Interviewer: The target is uroporphyrinogen-III synthase from Methylosinus.

Target sequence: MSRVLVTRARDDAERTAEKLRRLGHEPILAPVTEIVATGAAIPRESFDAVLATSARALRHAGEDVETLRDVPLYVVGARTAEAARARGLHVEASASDVAGLIALLRERFPTPRRFLYLAGRDRKDALEEFLRSCGHETRVVEIYHAQETAALPADALAAMACGEIDVVLHYSARSAALFLALTQGRVEARRIEAVAHLALSADVARVLRGAGCTHVRVASSPNEDSLLQSSRAPPVVSRRAPGPE

Starting minibinder: GRRTISFKASESAFREAAESYRRNKMTPRGRFIWIIYLFFQVSDEEDNEDSASFLARVLRLASASDGIRVEDVEIRRDGGRATATVTLSERDDR

Structure prediction before any mutation:
């Protein structure tokens, strides 16, 4: 059993925590980012279809999203479909990823149409580029964005200060950098340097090593299952060390 | 008073700030240098506009309790080097 700090936004962090518990670990949630609604209004216009690539777009939409109940919705992922149905929306189809959604839209809409895209601010533009290339008219509404957390939870900081965290998971270079910034002045540098850090990729590890972390492991593949497999190996340094020498 | 701080992505400036950090003796200026340099390790392939906004938000969070206000952050990239220009204001009694 390892005590594993998870810094992902709360919704992702809870899913990671469930996986960690099934592996026999104790997750400790310390999000460095939060997902915040923008408050953007849904246009009162006619659309041939609505698109969403993340459940966040449905969960963070205001009450006016429900005016779209009669418009067919195309989504990426089962969680997005579930979130849409929970808002009373009609999920016409879902795909497993953005490439799959693009293939579906190409088949279903061979002539130019009007789309409403319920999106996050922080997004890749492959879907928008496809829609533009086909001559579709797309209205994009940014429903949510990621916002940096002002502080880590006090219980997580205390656990780190007492050497009670065995492993910290890092999914991106930005979140690793933010984690390091948020612990500065709250946890002794020696505690942060000595704990095991699991990095999703080499770019993430570079940030951690550059900050002086000496026990950094990189997942064999850039996915969560590989990252969590790295957490089964014994830590390189002792857990709950008695403090720096 | 208002001051402008410009930082290059230099290993020597970061090493000095990082050593102060490890000894728990980091000055407010050292904290800024450390955060800026740490951010530049994140990647230069990110959007410059988004990167400047992110750095500004992190610096504001880090300086909230020090009587220092981050007024503006600008990132410029030239020939593979990056600098951040940070405009600060400080209270007289810091």
């Amino acid at each position: 059993m390892s005590r594993v700090l998870v810094t992902r936004a709360r919704d992702d962090a809870e899913r990671t925590a469930e996986k960690l518990r099934r592996l026999g670990h104790e997750p400790i949630l310390a999000p460095v980012t939060e997902i915040v609604a923008t408050g953007a209004a849904i246009p009162r216009e006619s659309f041939d279809a609505v698109l969403a690539t993340s459940a966040r777009a449905l969960r963070h939409a205001g009450e006016d999203v429900e005016t779209l109940r009669d418009v067919p919705l195309y989504v990426v992922g089962a969680r997005t479909a579930e979130a849409a149905r929970a808002r009373g929306l009609h999920v016409e189809a879902s795909a497993s990823d953005v490439a799959g959604l693009i293939a579906l839209l190409r088949e279903r809409f061979p002539t130019p149409r009007r789309f409403l895209y319920l999106a996050g601010r922080d997004r890749k533009d492959a879907l928008e580029e496809f829609l533009r290339s086909c001559g579709h008219e797309t209205r994009v509404v940014e429903i949510y964005h990621a916002q940096e957390t002002a502080a880590l939870p006090a219980d997580a900081l205390a656990a780190m200060a007492c050497g009670e965290i065995d492993v910290v998971l890092h999914y991106s270079a930005r979140s690793a950098a933010l984690f390091l910034a948020l612990t500065q002045g709250r946890v002794e540098a020696r505690r942060i340097e000595a704990v095991a850090h699991l990095a999703l990729s080499a770019d993430v590890a570079r940030v951690l090593r550059g900050a002086g972390c000496t026990h950094v492991r990189v997942a064999s593949s850039p996915n969560e299952d590989s990252l969590l497999q790295s957490s089964r190996a014994p830590p390189v340094v002792s857990r709950r060390a008695p403090g720096p020498e | 008073g208002r001051r402008t701080i410009s930082f290059k992505a230099s290993e020597s400036a970061f090493r000095e700030a990082a050593e102060s950090y490890r000894r728990n003796k980091m000055t407010p200026r050292g904290r800024f240098i450390w955060i800026i340099y740490l951010f530049f390790q994140v990647s230069d392939e990110e959007d410059n506009e988004d990167s400047a906004s992110f750095l500004a938000r992190v610096l504001r969070l880090a300086s909230a309790s020090d009587g220092i206000r981050v007024e503006d952050v600008e990132i410029r990239r030239d020939g593979g080097r990056a600098t951040a220009t940070v405009t600060l204001s400080e209270r007289d009694d810091r």

Designer: All structures here are model-generated, and the binding effects are predicted from them rather than measured.

Interviewer: The first candidate is R22M/V42F. Binder Arg22 forms a salt bridge with target Glu193, and binder Val42 rests against target Ala173 and Arg174. What happens?

Designer: Affinity is expected to fall sharply, and no reliable pose emerges. Methionine cannot keep the salt bridge and phenylalanine may be too bulky, so either could be responsible.

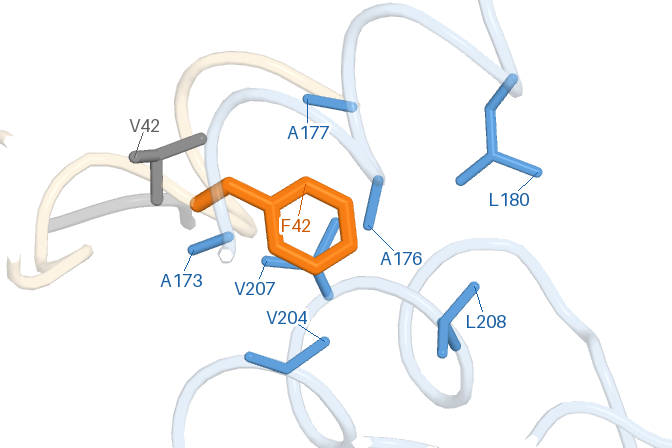
V42F overlaid on the earlier pose near Ala173, Ala177 and Val207, with the old side chain gray, the new one orange and target residues blue. Each close-up shows one of several predicted models, with close polar atoms joined by dashes; the text counts only contacts that most of the models share.

Interviewer: What about E46R/L61K? Binder Glu46 has no consistent partner, while Leu61 touches target Ala150.

Designer: The pair is expected to reduce affinity greatly, leaving the binder's placement uncertain. Lysine may suit that nonpolar contact poorly, though the charge reversal at 46 could also matter.

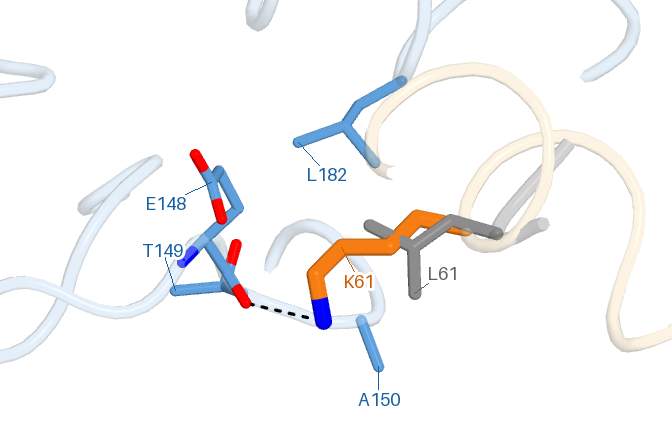
L61K near target Glu148, Ala150 and Leu182.

Interviewer: And F14N/M26Q? Binder Phe14 grazes target Gly210, and Met26 lies against target Gln184.

Designer: A large loss of affinity is predicted, with no dependable complex. Both mutations make a hydrophobic side chain polar, which might weaken the interface or the binder's own fold.

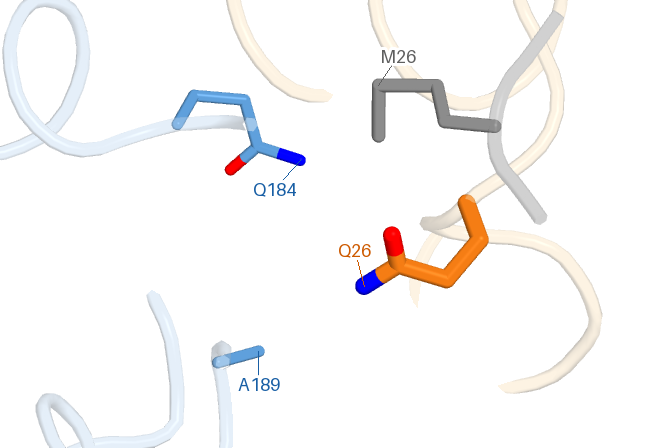
M26Q beside target Gln184 and Ala189.

Interviewer: V42A shortens the loop residue touching target Ala173 and Arg174. How does it fare?

Designer: It is expected to reduce affinity. Alanine keeps Ala173 but loses Arg174. Although binder Val58 picks up target Leu178, a lone methyl group probably leaves this spot underfilled.

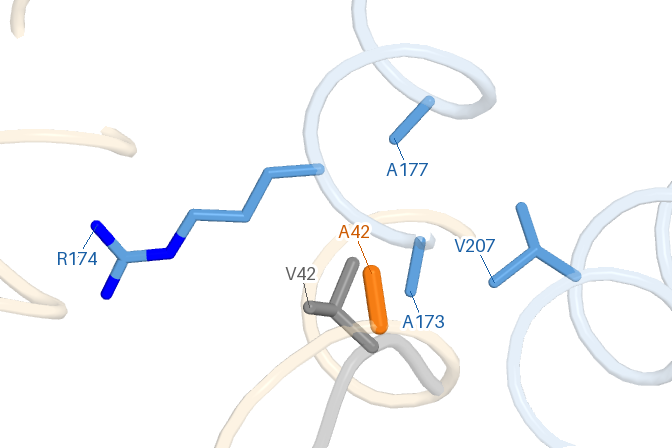
V42A near target Ala173, Arg174 and Ala177.

Interviewer: Now Q41E. Binder Gln41, in the second helix, has a hydrogen bond to target Arg206 that involves the backbone.

Designer: Expected affinity drops steeply, and the model finds no convincing pose. Glutamate is about the same size, so its charge may be the difficulty, despite the nearby arginine.

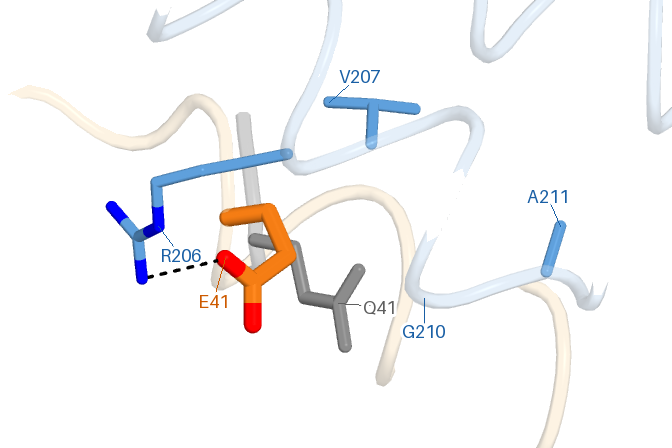
Q41E near target Arg206, Val207 and Gly210.

Interviewer: R22E/V42W alters the binder's partner for target Glu193 and its contact with Ala173 and Arg174. What follows?

Designer: This is expected to reduce affinity severely, with no trustworthy arrangement. Glutamate could repel Glu193, and tryptophan could crowd the target helix. Their effects cannot be separated.

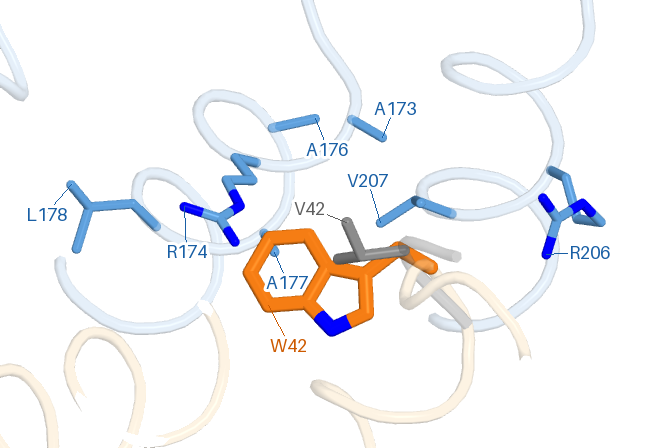
V42W overlaid on the earlier pose near target Ala173, Arg174 and Val207.

Interviewer: What does L61V do, where the third helix meets target Ala150?

Designer: It lowers expected affinity. Valine keeps Ala150 and adds target Leu182, so the contacts don't explain the loss. One possibility is that valine, branched close to the backbone, suits a helix less well.

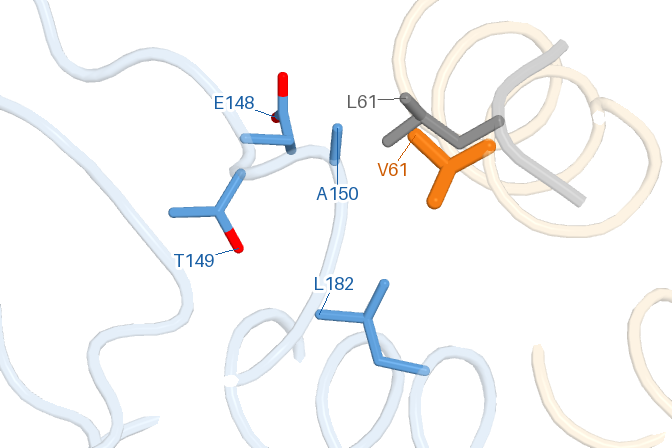
L61V beside target Ala150 and Leu182.

Interviewer: And Q41T, at the binder's hydrogen bond to target Arg206?

Designer: Affinity is expected to decline. Threonine touches target Val207, but the hydrogen bond disappears. Binder Trp34 gains target Ala211 and binder Leu61 gains target Glu148, while binder Tyr21 loses target Gln184 and Ala189. The binder seems to settle differently without that bond.

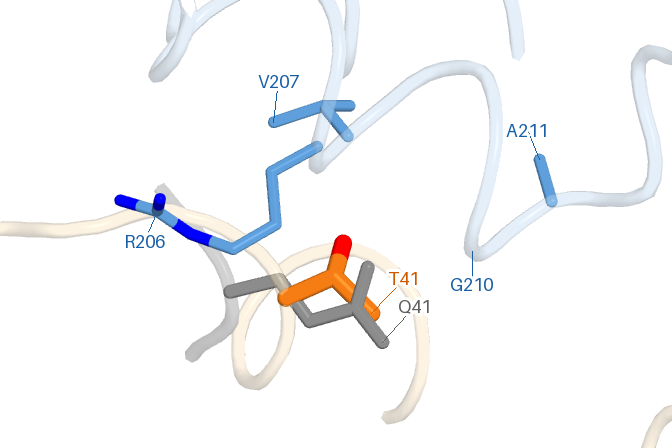
Q41T near target Arg206 and Val207.

Interviewer: Consider F54H/R57L. Binder Phe54 lies against target Glu148 and Arg174, and binder Arg57 forms a salt bridge with Glu148.

Designer: Together they are expected to reduce affinity heavily, and the pose is unresolved. Leucine removes the charge pairing and histidine offers less nonpolar surface, so both are plausible causes.

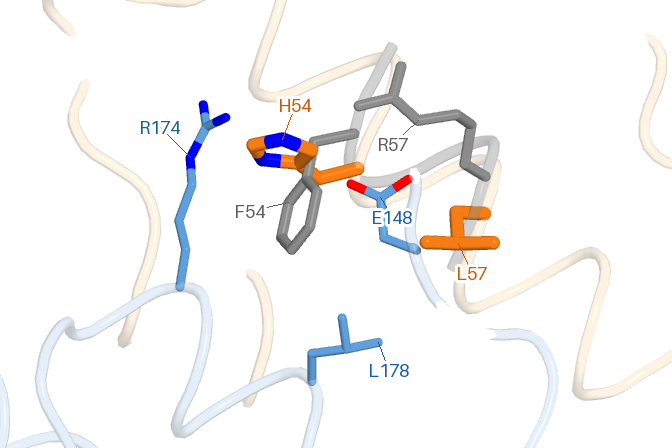
F54H/R57L overlaid on the earlier pose near target Glu148, Arg174 and Leu178.

Interviewer: How about V42I, again facing target Ala173 and Arg174?

Designer: It is expected to enhance affinity, and it becomes the running best. Isoleucine keeps both contacts, while binder Trp34 trades target Leu180 for Ala211. The extra carbon probably fills the space better, which fits the predicted loss with alanine.

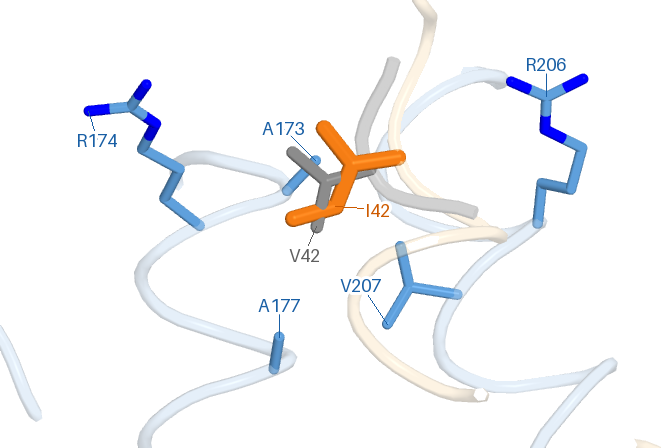
V42I near target Ala173, Arg174 and Val207.

Interviewer: With Ile42 carried forward, the next candidate is E46I, at a binder loop residue with no regular target contact.

Designer: A major reduction in affinity is expected, with no credible pose. The contacts offer no explanation, though glutamate might support the loop's shape or its charge balance near target Arg174.

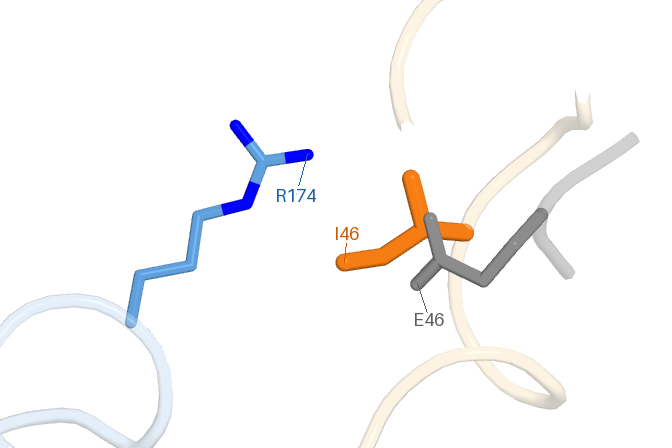
E46I near target Arg174.

Interviewer: What about R57M/L61M? Binder Arg57 pairs with target Glu148 but also sits near the like-charged target Arg174. Binder Leu61 now touches target Glu148 and Ala150.

Designer: They are expected to reduce affinity greatly, and the binder has no clear placement. Losing the salt bridge may outweigh any relief from repulsion, although Met61 could contribute.

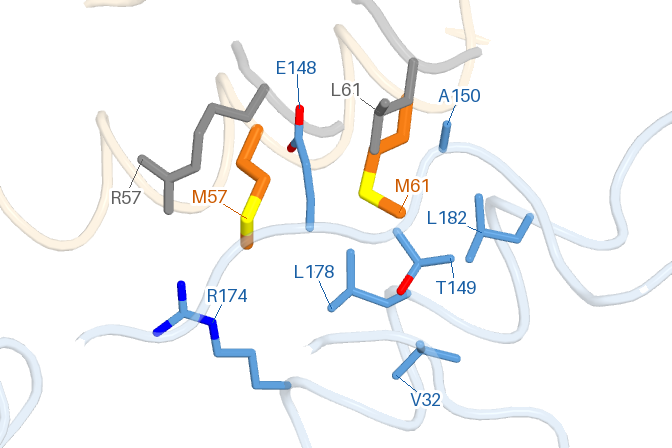
R57M/L61M near target Glu148, Ala150 and Arg174.

Interviewer: Q41E returns, this time alongside Ile42. Here binder Gln41 bonds to target Arg206 and also touches Val207.

Designer: Expected affinity is lower than for the running best. A pose does emerge, but Glu41 has no lasting partner. Binder Ile42 loses both its contacts and Met26 loses target Gln184, while binder Trp34 gains target Leu180 and binder Leu38 gains target Ala177 and Val207. Glutamine apparently helps seat this stretch.

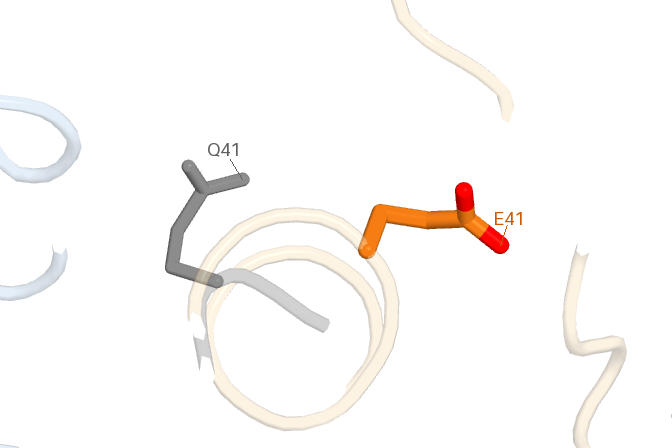
Q41E with the old binder overlaid on the new pose, and no target residue near enough to draw.

Interviewer: And L38E? Binder Leu38, in the second helix, sits against target Leu180 and Ala211.

Designer: That is expected to reduce affinity drastically, with no reliable complex. It likely pushes a charge into a hydrophobic patch, where nothing compensates for the water it sheds.

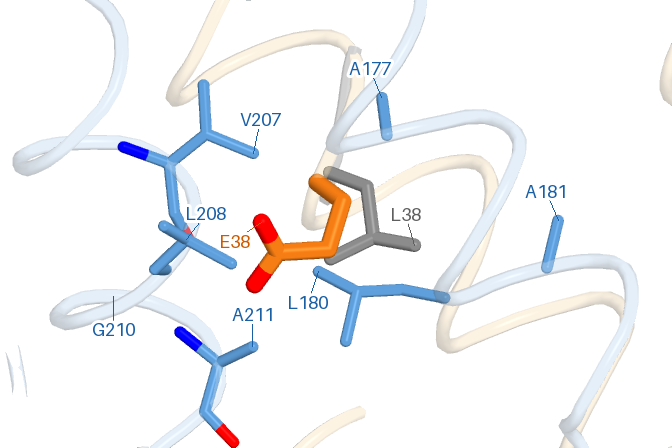
L38E overlaid on the earlier pose among target Leu180, Val207 and Ala211.

Interviewer: R57H changes only the binder's salt-bridge partner for target Glu148. What is the result?

Designer: A large drop in affinity is expected, and the pose becomes uncertain. This isolates position 57. Histidine is shorter and mostly neutral, so arginine's reach and charge probably matter.

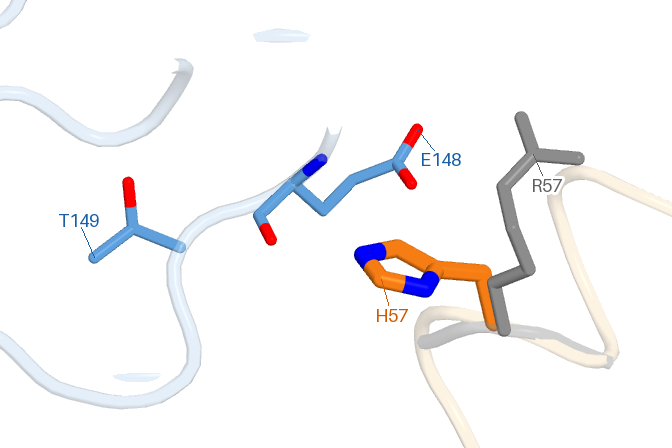
R57H overlaid on the earlier pose near target Glu148 and Thr149.

Interviewer: Then D50Y/R57Y. Binder Asp50 pairs with target Arg174, and binder Arg57 with target Glu148.

Designer: Predicted affinity falls a long way, without a dependable pose. Tyrosine can replace neither salt bridge, but this candidate cannot show how much Asp50 matters alone.

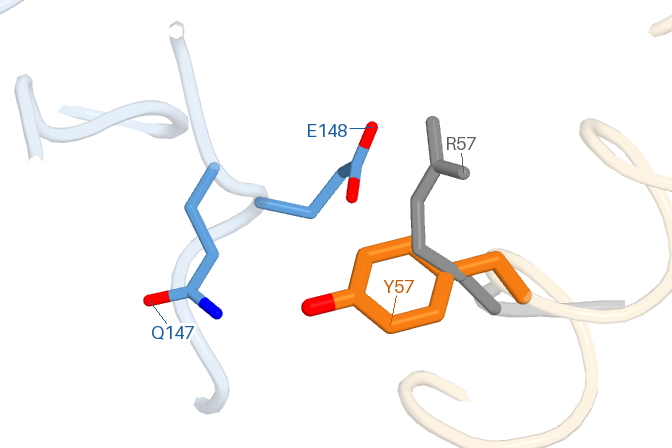
R57Y overlaid on the earlier pose near target Gln147 and Glu148.

Interviewer: What of Y21R/R57T? Binder Tyr21, in the first helix, touches target Gln184, and binder Arg57 holds target Glu148.

Designer: The combination is expected to reduce affinity sharply, again with no clear pose. Losing Arg57 could be enough, judging by R57H, so this says little about Arg21.

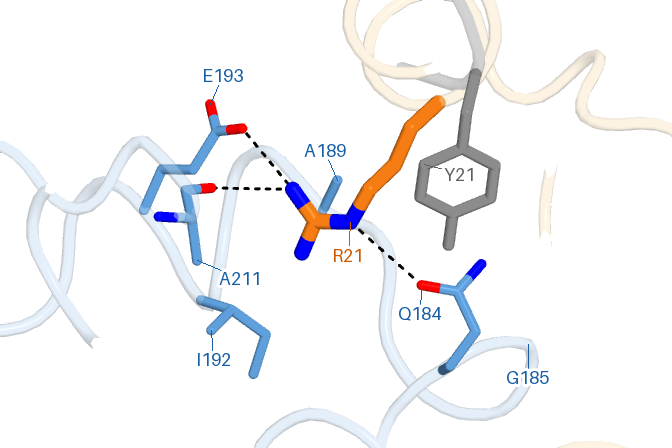
Y21R near target Gln184, Ala189 and Glu193.

Interviewer: And Y21R/S65N? Binder Tyr21 meets target Gln184, while Ser65, in a binder loop, has no consistent contact.

Designer: This pair is expected to enhance affinity and becomes the running best. Arg21 keeps Gln184, touches target Ala189 and forms a salt bridge with target Glu193. Binder Trp34 returns from target Ala211 to Leu180, and Asn65 still has no regular partner. The new salt bridge is a plausible reason, but neither mutation appears alone.

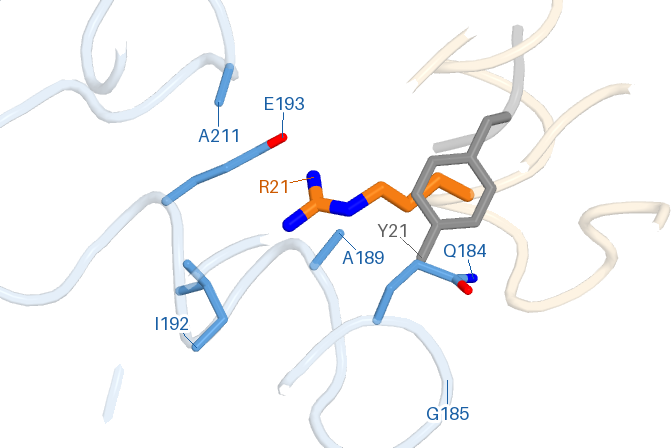
Y21R beside target Gln184, Ala189 and Glu193.

Interviewer: Which design is best overall?

Designer: The one carrying Y21R/V42I/S65N. Its interface is confidently modelled, and its predicted affinity is far above that of the starting design.

Final sequence: GRRTISFKASESAFREAAESRRRNKMTPRGRFIWIIYLFFQISDEEDNEDSASFLARVLRLASANDGIRVEDVEIRRDGGRATATVTLSERDDR

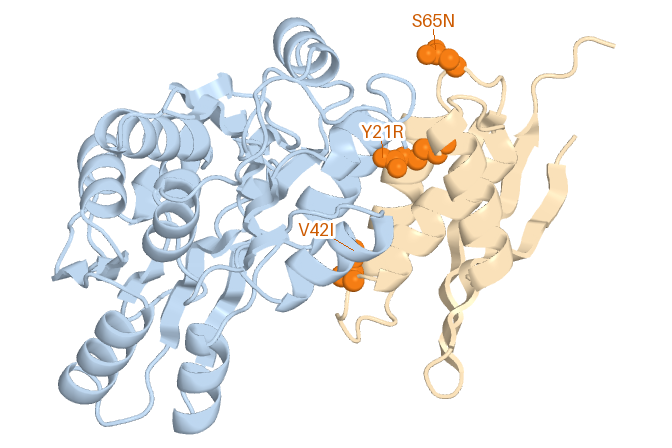
The final complex, with the target pale blue, the binder pale orange and the mutated side chains as orange spheres.

Interviewer: What does this target want from a binder?

Designer: The predictions favor a hydrophobic center with complementary charges around it. Binder Leu38 covers target Leu180 and Ala211, flanked by binder Trp34 and Ile35, which are never varied here. Position 42 does best with isoleucine against target Ala173 and Arg174, and position 41 with glutamine bonded to target Arg206. On the third helix, the favored design keeps Phe54 against target Glu148 and Arg174, and Leu61 against target Ala150.

Among the charges, binder Arg57 opposite target Glu148 has the clearest support. Binder Arg21 and Arg22 pair with target Glu193, and binder Asp50 with target Arg174, though these three are only changed in combinations.

The predictions argue against a charge at binder position 38, alanine at 42, glutamate or threonine at 41, valine at 61 and any of the tried replacements for Arg57. Aromatic residues at 42 are suspect, but appear only alongside the loss of Arg22. They also favor keeping Glu46, even though it makes no consistent contact with the target.